# Minibinder design against a DUF3785 protein

The target was a DUF3785 domain-containing protein from Desulfuribacillus, possibly a single domain of the full protein. The site consisted mainly of β-strands and adjoining loops, mixing acidic side chains with aromatic and nonpolar patches.

Target sequence: MEQYTFSYDGKELVLHEGNCIEFYNDEEQPVEGLSLPQILQLLKEYPDVTFDLEYYNGACPSCLAGKEEKAKVFKFLAYNFSVYTLERQYVISSISKDKDATFSQMLKHGKVDNSYSVSVVVCPSCGDYSIEILECEV

Starting binder, 63 residues: SRRPVMYLATLDGEPAIAMVRRREGGVRMFFEFDSGSVESELVPPDELPRYLSPEEAREFLAR

Co-folded model of the target and the binder:
């Protein structure tokens, strides 16, 4: 079972299949061959994963942290990376352990034809998280 | 627009390919340099022209 663990503010947060509350794969151009377990494995294997604070207009749907305090913006932890595809099939990510060429190099050699953003957004209060995969526009 | 956009960009004078998207707290930029190293930065919208051409920054912010 794949999971990813990191620390924030003295607290251990664990990402696993059971606490992913939304997995959005681009509805217009869905990526094939990329799953939640594979994303968790990428995070586990990449040595420099660093989540940053980001503020959104809506509270965590699971725990609603900040809503009783009447907050206008809500604190989340976010990590973003790219995945690269050929004919919408997943090939490799920007953080893959075995990546030995840049996107530009792979594009020039016909190994990939597109790029997608993957956003991992974690509630620092309850640890529930979401994944969003969106095609990049050129 | 919610979708990220790819640009040729610069960070600290080093050219990169950037994936750029609008977020509530600013503009999220993810850079991949020719060396293969990656960086991510949350940029205030009014500072976006430091990373993109002025024309690209205006176009992105108008989305």
């Amino acid at each position: 079972m794949e999971q990813y663990t990191f620390s924030y503010d003295g607290k251990e947060l664990v990402l696993h299949e059971g606490n992913c509350i939304e997995f959005y794969n681009d509805e217009e151009q869905p990526v094939e061959g990329l799953s939640l377990p594979q994303i968790l494995q990428l995070l586990k294997e990449y040595p420099d994963v660093t989540f940053d604070l980001e503020y959104y207009n809506g509270a965590c749907p699971s725990c609603l942290a900040g809503k009783e305090e009447k907050a206008k913006v809500f604190k989340f932890l976010a990590y973003n990376f790219s995945v690269y595809t050929l004919e919408r099939q997943y090939v490799i990510s920007s953080i893959s352990k075995d990546k030995d060429a840049t996107f530009s190099q792979m594009l020039k050699h016909g190994k990939v034809d597109n790029s997608y953003s993957v956003s991992v957004v974690v509630c620092p209060s309850c640890g529930d998280y979401s994944i969003e995969i969106l095609e990049c526009e050129v | 627009s919610r979708r990220p956009v790819m640009y040729l960009a610069t960070l600290d004078g080093e050219p990169a390919i950037a994936m750029v998207r609008r977020r509530e707290g600013g503009v999220r930029m993810f850079f991949e340099f020719d060396s293969g190293s990656v960086e991510s930065e949350l940029v205030p919208p009014d500072e976006l022209p430091r990373y993109l051409s002025p024309e690209e920054a205006r176009e992105f912010l108008a989305r």

All structures and effects on binding came from computational prediction, not laboratory tests. Each trial mutated the running best binder, and mutations were carried forward only where stated.

## Trial 1: Pro4Lys/Ile17Met/Glu32Asp

The Pro4Lys/Ile17Met/Glu32Asp form was predicted to grip the target far less tightly. Pro4, in a binder loop, had nestled against target Ser117 and Leu134 through Cys136, while strand residue Glu32 had bonded to target Tyr84, Lys99 and Phe103. Ile17 had been peripheral. The variant could not be placed reliably, leaving the cause unresolved.

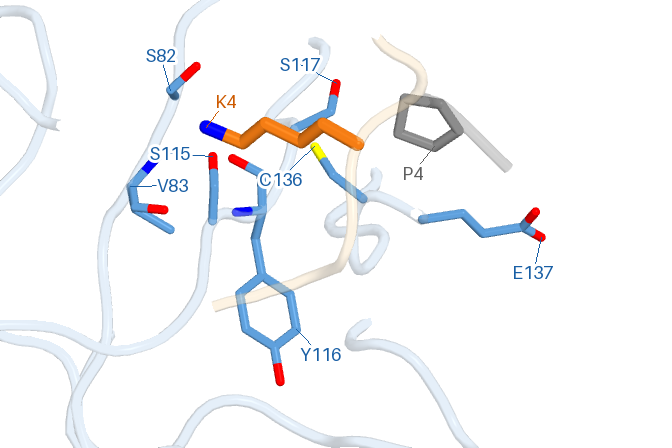
Pro4Lys overlaid on the earlier pose near target Ser117 and Cys136, with the old side chain gray, the new orange and target residues blue. Each close-up shows one of several predicted models, with close polar atoms joined by dashes; some don't hold up in repeat predictions, and the text doesn't count them.

## Trial 2: Arg21Met/Glu59Asp

Arg21Met/Glu59Asp probably bound far more tightly than the running best, by prediction. On the binder's second strand, position 21 traded a salt bridge with target Glu132 for packing against Asn80, and neighboring binder Met19 reached target Phe81. Helical position 59 made no lasting contact, so methionine's flexible, uncharged chain was the likelier contributor. Both mutations were kept.

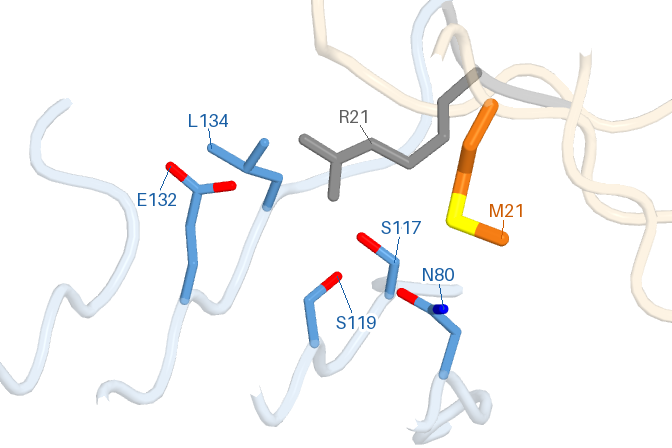
Arg21Met beside target Asn80 and Glu132.

## Trial 3: Met21Phe/Arg63Leu

Introducing Met21Phe/Arg63Leu lowered predicted binding sharply. Phenylalanine only grazed target Asn80, perhaps being too rigid to settle where methionine had. At the binder's C-terminus, leucine could replace neither arginine's salt bridge with target Glu137 nor its hydrogen bond to the Val138 backbone.

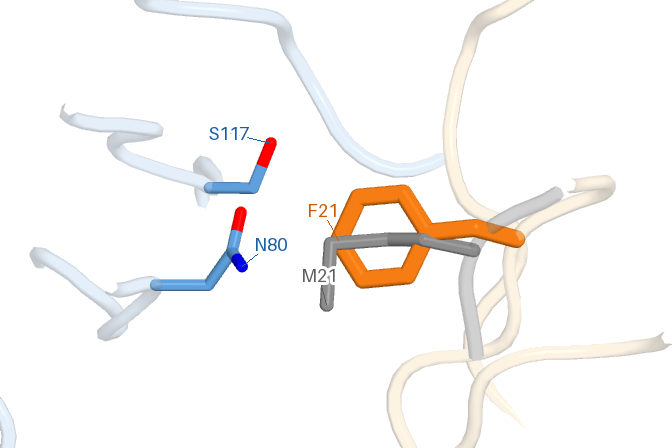
Met21Phe beside target Asn80 and Ser117.

## Trial 4: Pro4Gly/Phe30Gln/Gly36Trp

The binder bearing Pro4Gly/Phe30Gln/Gly36Trp engaged the target much less tightly in the model. Glycine kept the backbone hydrogen bond to target Glu137 but lost proline's packing. On the binder's third strand, Gln30 bonded to target Ser82 but abandoned Asn80, Phe81 and Ser94. Trp36 merely brushed target Thr102. Lost packing plausibly explained the decline.

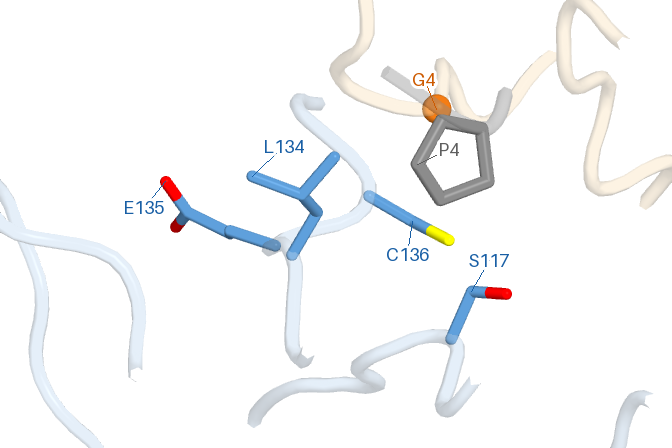
Pro4Gly beside target Ser117, Leu134, Glu135 and Cys136.

## Trial 5: Glu24Ser

Taken on its own, Glu24Ser appeared roughly neutral for predicted binding. This binder loop position exchanged packing against target Tyr55 and Tyr56 for a hydrogen bond to the Tyr55 backbone, apparently an even trade. The running best retained glutamate.

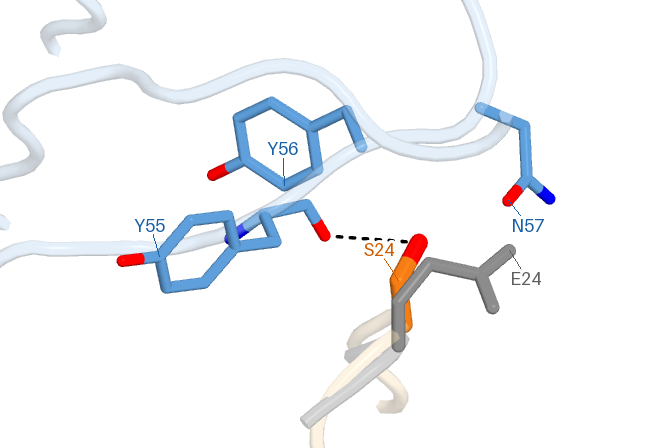
Glu24Ser beside target Tyr55, Tyr56 and Asn57.

## Trial 6: Glu32Asp/Phe33Tyr/Arg63Asp

Once Glu32Asp/Phe33Tyr/Arg63Asp was introduced, the design became a far weaker predicted binder. Aspartate, one carbon shorter than glutamate, still reached target Tyr84 but lost Lys99, Thr102 and Phe103. Binder Asp63 put negative charge beside target Glu137, probably turning attraction into repulsion. Position 33 remained marginal.

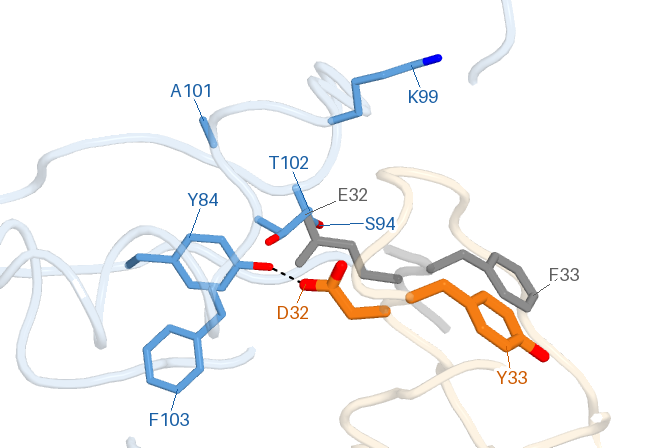
Glu32Asp/Phe33Tyr near target Tyr84, Lys99, Thr102 and Phe103.

## Trial 7: Arg23Lys/Glu24Asp/Gly36Lys

The Arg23Lys/Glu24Asp/Gly36Lys form had a much looser predicted grip. Lys23, on the binder's second strand, preserved the salt bridge to target Glu54 but lost hydrogen bonds to Asn80 and Ser119. Asp24 only skimmed target Tyr55 and Tyr56. Lys36 gained bonds to the target backbone at Lys97 and Lys99, though it brought like charges together.

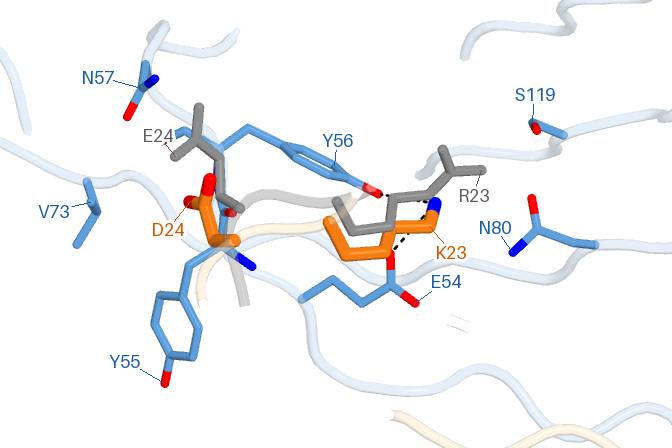
Arg23Lys/Glu24Asp near target Glu54, Tyr56, Asn80 and Ser119.

## Trial 8: Met19Leu/Phe30Arg

With Met19Leu/Phe30Arg, modelled binding was probably far looser than in the running best. Branched Leu19 kept target Ser117 and Cys136 but no longer reached Phe81 or Ser82. Arg30 bonded to target Tyr79 and Asn80 but left Ser94, while binder Glu32 lost its salt bridge to target Lys99. Charge may have suited the Phe81 patch poorly.

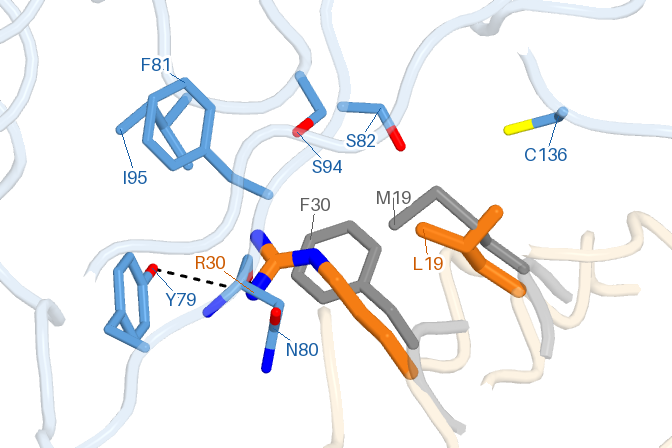
Met19Leu/Phe30Arg near target Tyr79, Asn80, Phe81 and Cys136.

## Trial 9: Ile17Leu/Arg23Lys/Gly25Ser

Introducing Ile17Leu/Arg23Lys/Gly25Ser raised predicted binding. Strand residue Leu17 packed against target Phe103, where isoleucine had only brushed Ser104. Loop residue Ser25 added packing and a backbone hydrogen bond at target Tyr55, which glycine had not engaged. Lys23 lost the salt bridge to target Glu54 but this time held Asn80 and Ser119. All three were carried forward, their individual effects unresolved.

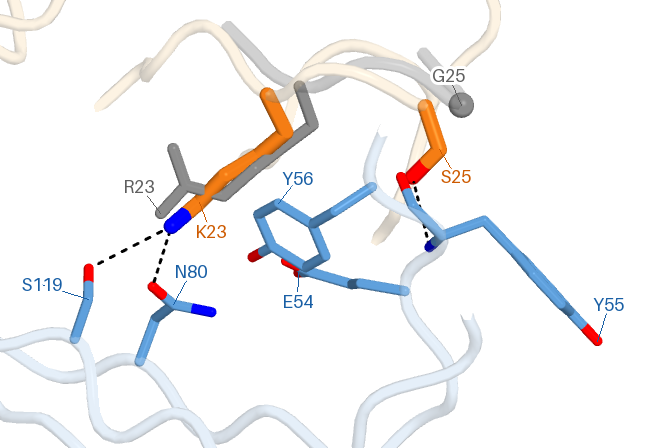
Arg23Lys/Gly25Ser near target Glu54, Tyr55, Asn80 and Ser119.

## Trial 10: Glu24Asp

The binder bearing Glu24Asp was predicted to engage the target more tightly, and it became the running best. Aspartate preserved packing on target Tyr56 and Asn57 and the bond to the Asn57 backbone, while losing the bond to its side chain. Binder Glu32 regained target Tyr84. These contacts did not clearly explain the gain, but they showed that this mutation need not have caused the decline in trial 7.

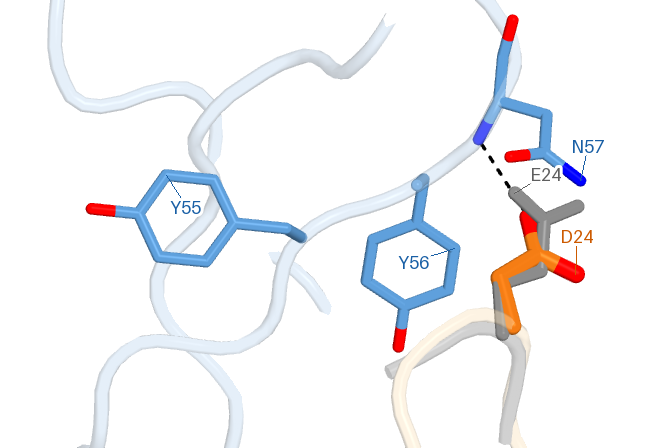
Glu24Asp beside target Tyr55, Tyr56 and Asn57.

## Trial 11: Arg28Pro/Asp34Glu

Taken together, Arg28Pro/Asp34Glu appeared strongly to disfavor binding in the prediction. Binder Arg28 had formed salt bridges with target Asp52 and Glu54, whereas Asp34 had hardly met Thr102. No dependable pose emerged. Proline removed the charge and, lacking a backbone NH, may also have disrupted the binder's third strand.

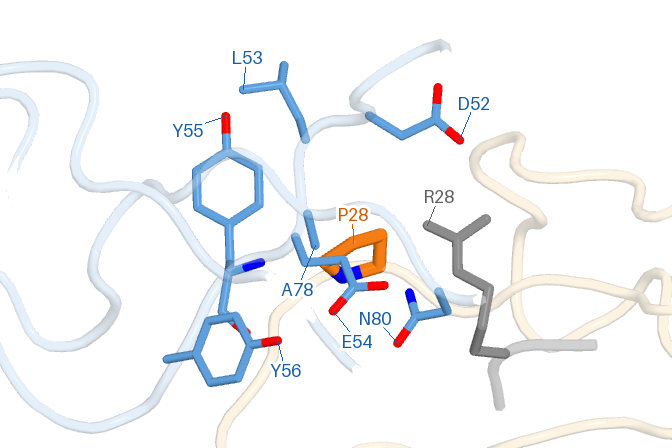
Arg28Pro overlaid on the earlier pose near target Asp52, Glu54 and Asn80.

## Trial 12: Arg3Tyr/Lys23Ile

Once Arg3Tyr/Lys23Ile was introduced, predicted binding became far weaker. Tyr3, in the binder's N-terminal loop, lay against target Leu134 and Glu137 but forfeited salt bridges to Asp26 and Glu28. Ile23 still touched target Glu54 but lost all of lysine's polar bonds. Packing seemed a poor substitute for positive charge beside these acids.

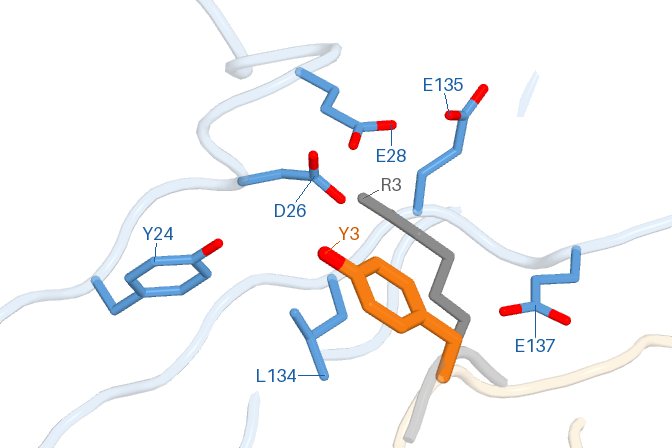
Arg3Tyr near target Asp26, Glu28, Leu134 and Glu137.

## Trial 13: Leu8Pro/Phe30Leu

The Leu8Pro/Phe30Leu form gripped the target more tightly in the model, and both mutations were kept. Leu30 maintained packing on target Asn80 and Phe81 while releasing Ser94. Binder Met19 gained target Ser115 and Tyr116, although binder Leu17 and Met21 lost contacts. A smaller nonpolar residue may have let the surfaces settle differently, but an indirect effect of position 8, away from the interface, remained possible.

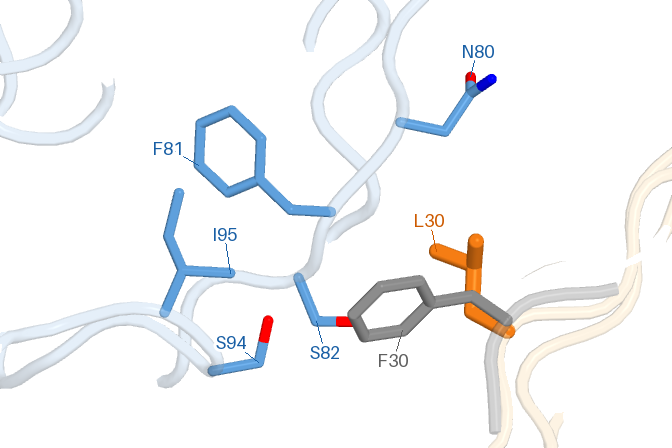
Phe30Leu beside target Asn80, Phe81 and Ser94.

## Trial 14: Met19Arg/Arg28Lys

Met19Arg/Arg28Lys was modelled as probably far looser than the running best. The binder adopted a different pose, with Arg19 leaving methionine's patch at target Ser82 and Ser115 through Ser117 to pair with Glu54. Lys28 lost arginine's salt bridges and scarcely reached target Asp52. Either mutation could have driven the shift.

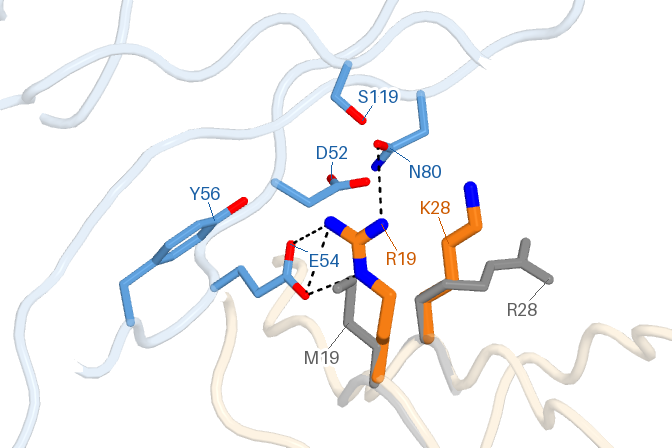
Met19Arg/Arg28Lys near target Asp52, Glu54 and Asn80, with the old binder overlaid on the new pose.

## Trial 15: Pro4Ser/Val38Thr

Introducing Pro4Ser/Val38Thr lowered predicted binding. Ser4 retained target Cys136 and the backbone bond to Glu137 but lost Ser117, Leu134 and Glu135. Position 38, on the binder's fourth strand, remained peripheral, suggesting that the missing proline ring mattered more.

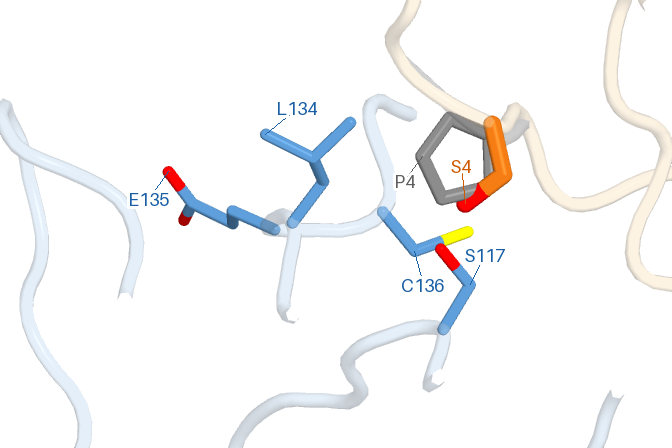
Pro4Ser beside target Ser117, Leu134, Glu135 and Cys136.

## Trial 16: Arg2Ala/Asp24Asn/Glu32Asp

The binder bearing Arg2Ala/Asp24Asn/Glu32Asp was expected to engage the target far less tightly. The mutations removed Arg2's salt bridge to target Glu132, neutralized position 24 beside target Asn57, and shortened the side chain that had reached target Lys99. Without a trustworthy pose, the cause stayed uncertain.

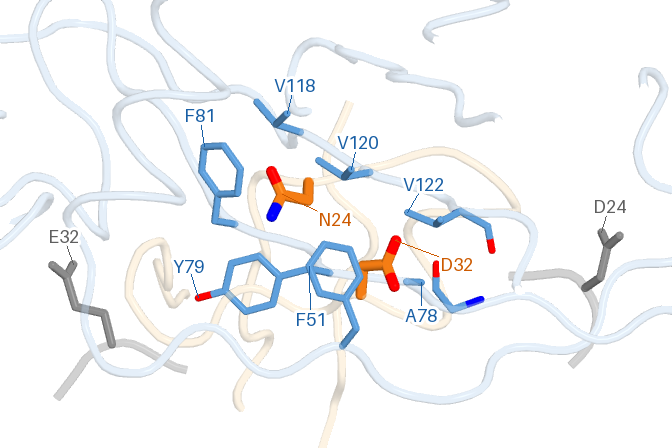
Asp24Asn/Glu32Asp overlaid on the earlier pose, with target Phe51, Tyr79 and Phe81 drawn.

## What this target wants from a binder

The overall best design came from trial 13 and carried Leu8Pro/Ile17Leu/Arg21Met/Arg23Lys/Glu24Asp/Gly25Ser/Phe30Leu/Glu59Asp. It had a confidently modelled interface and far stronger predicted binding than the starting design.

Final binder: SRRPVMYPATLDGEPALAMVMRKDSGVRMLFEFDSGSVESELVPPDELPRYLSPEEARDFLAR

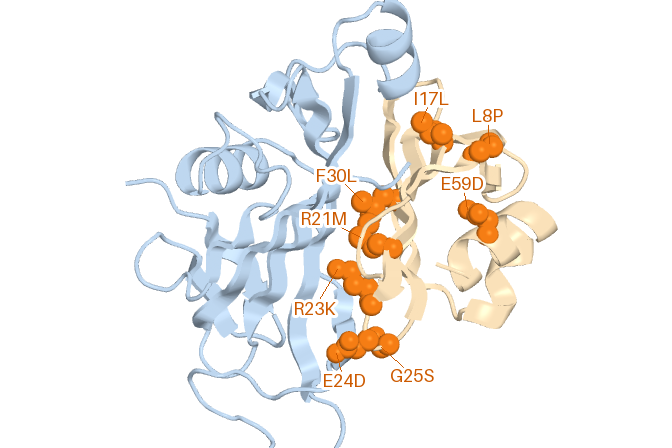
The final complex, with the target pale blue, the binder pale orange and mutated side chains as orange spheres.

The predictions favored positive side chains facing the target's acids: binder Arg2 at Glu132, Arg3 at Asp26 and Glu28, Lys23 and Arg28 around Glu54, and Arg63 at Glu137. Between these, they favored nonpolar packing from binder Pro4, Met6, Met19, Met21 and Leu30, across a surface including target Phe81, Phe103, Ser117 and Cys136. Binder Asp24 and Ser25 suited target Tyr55 through Asn57, while binder Glu32 had the length to link target Tyr84, Lys99 and Phe103.

The predictions disfavored designs that replaced binder Pro4, shortened Glu32, put polar or charged residues at 19 or 30, or stripped positive charge from 3, 23, 28 or 63. Most of these changes came in combinations, so their individual costs remained inferences.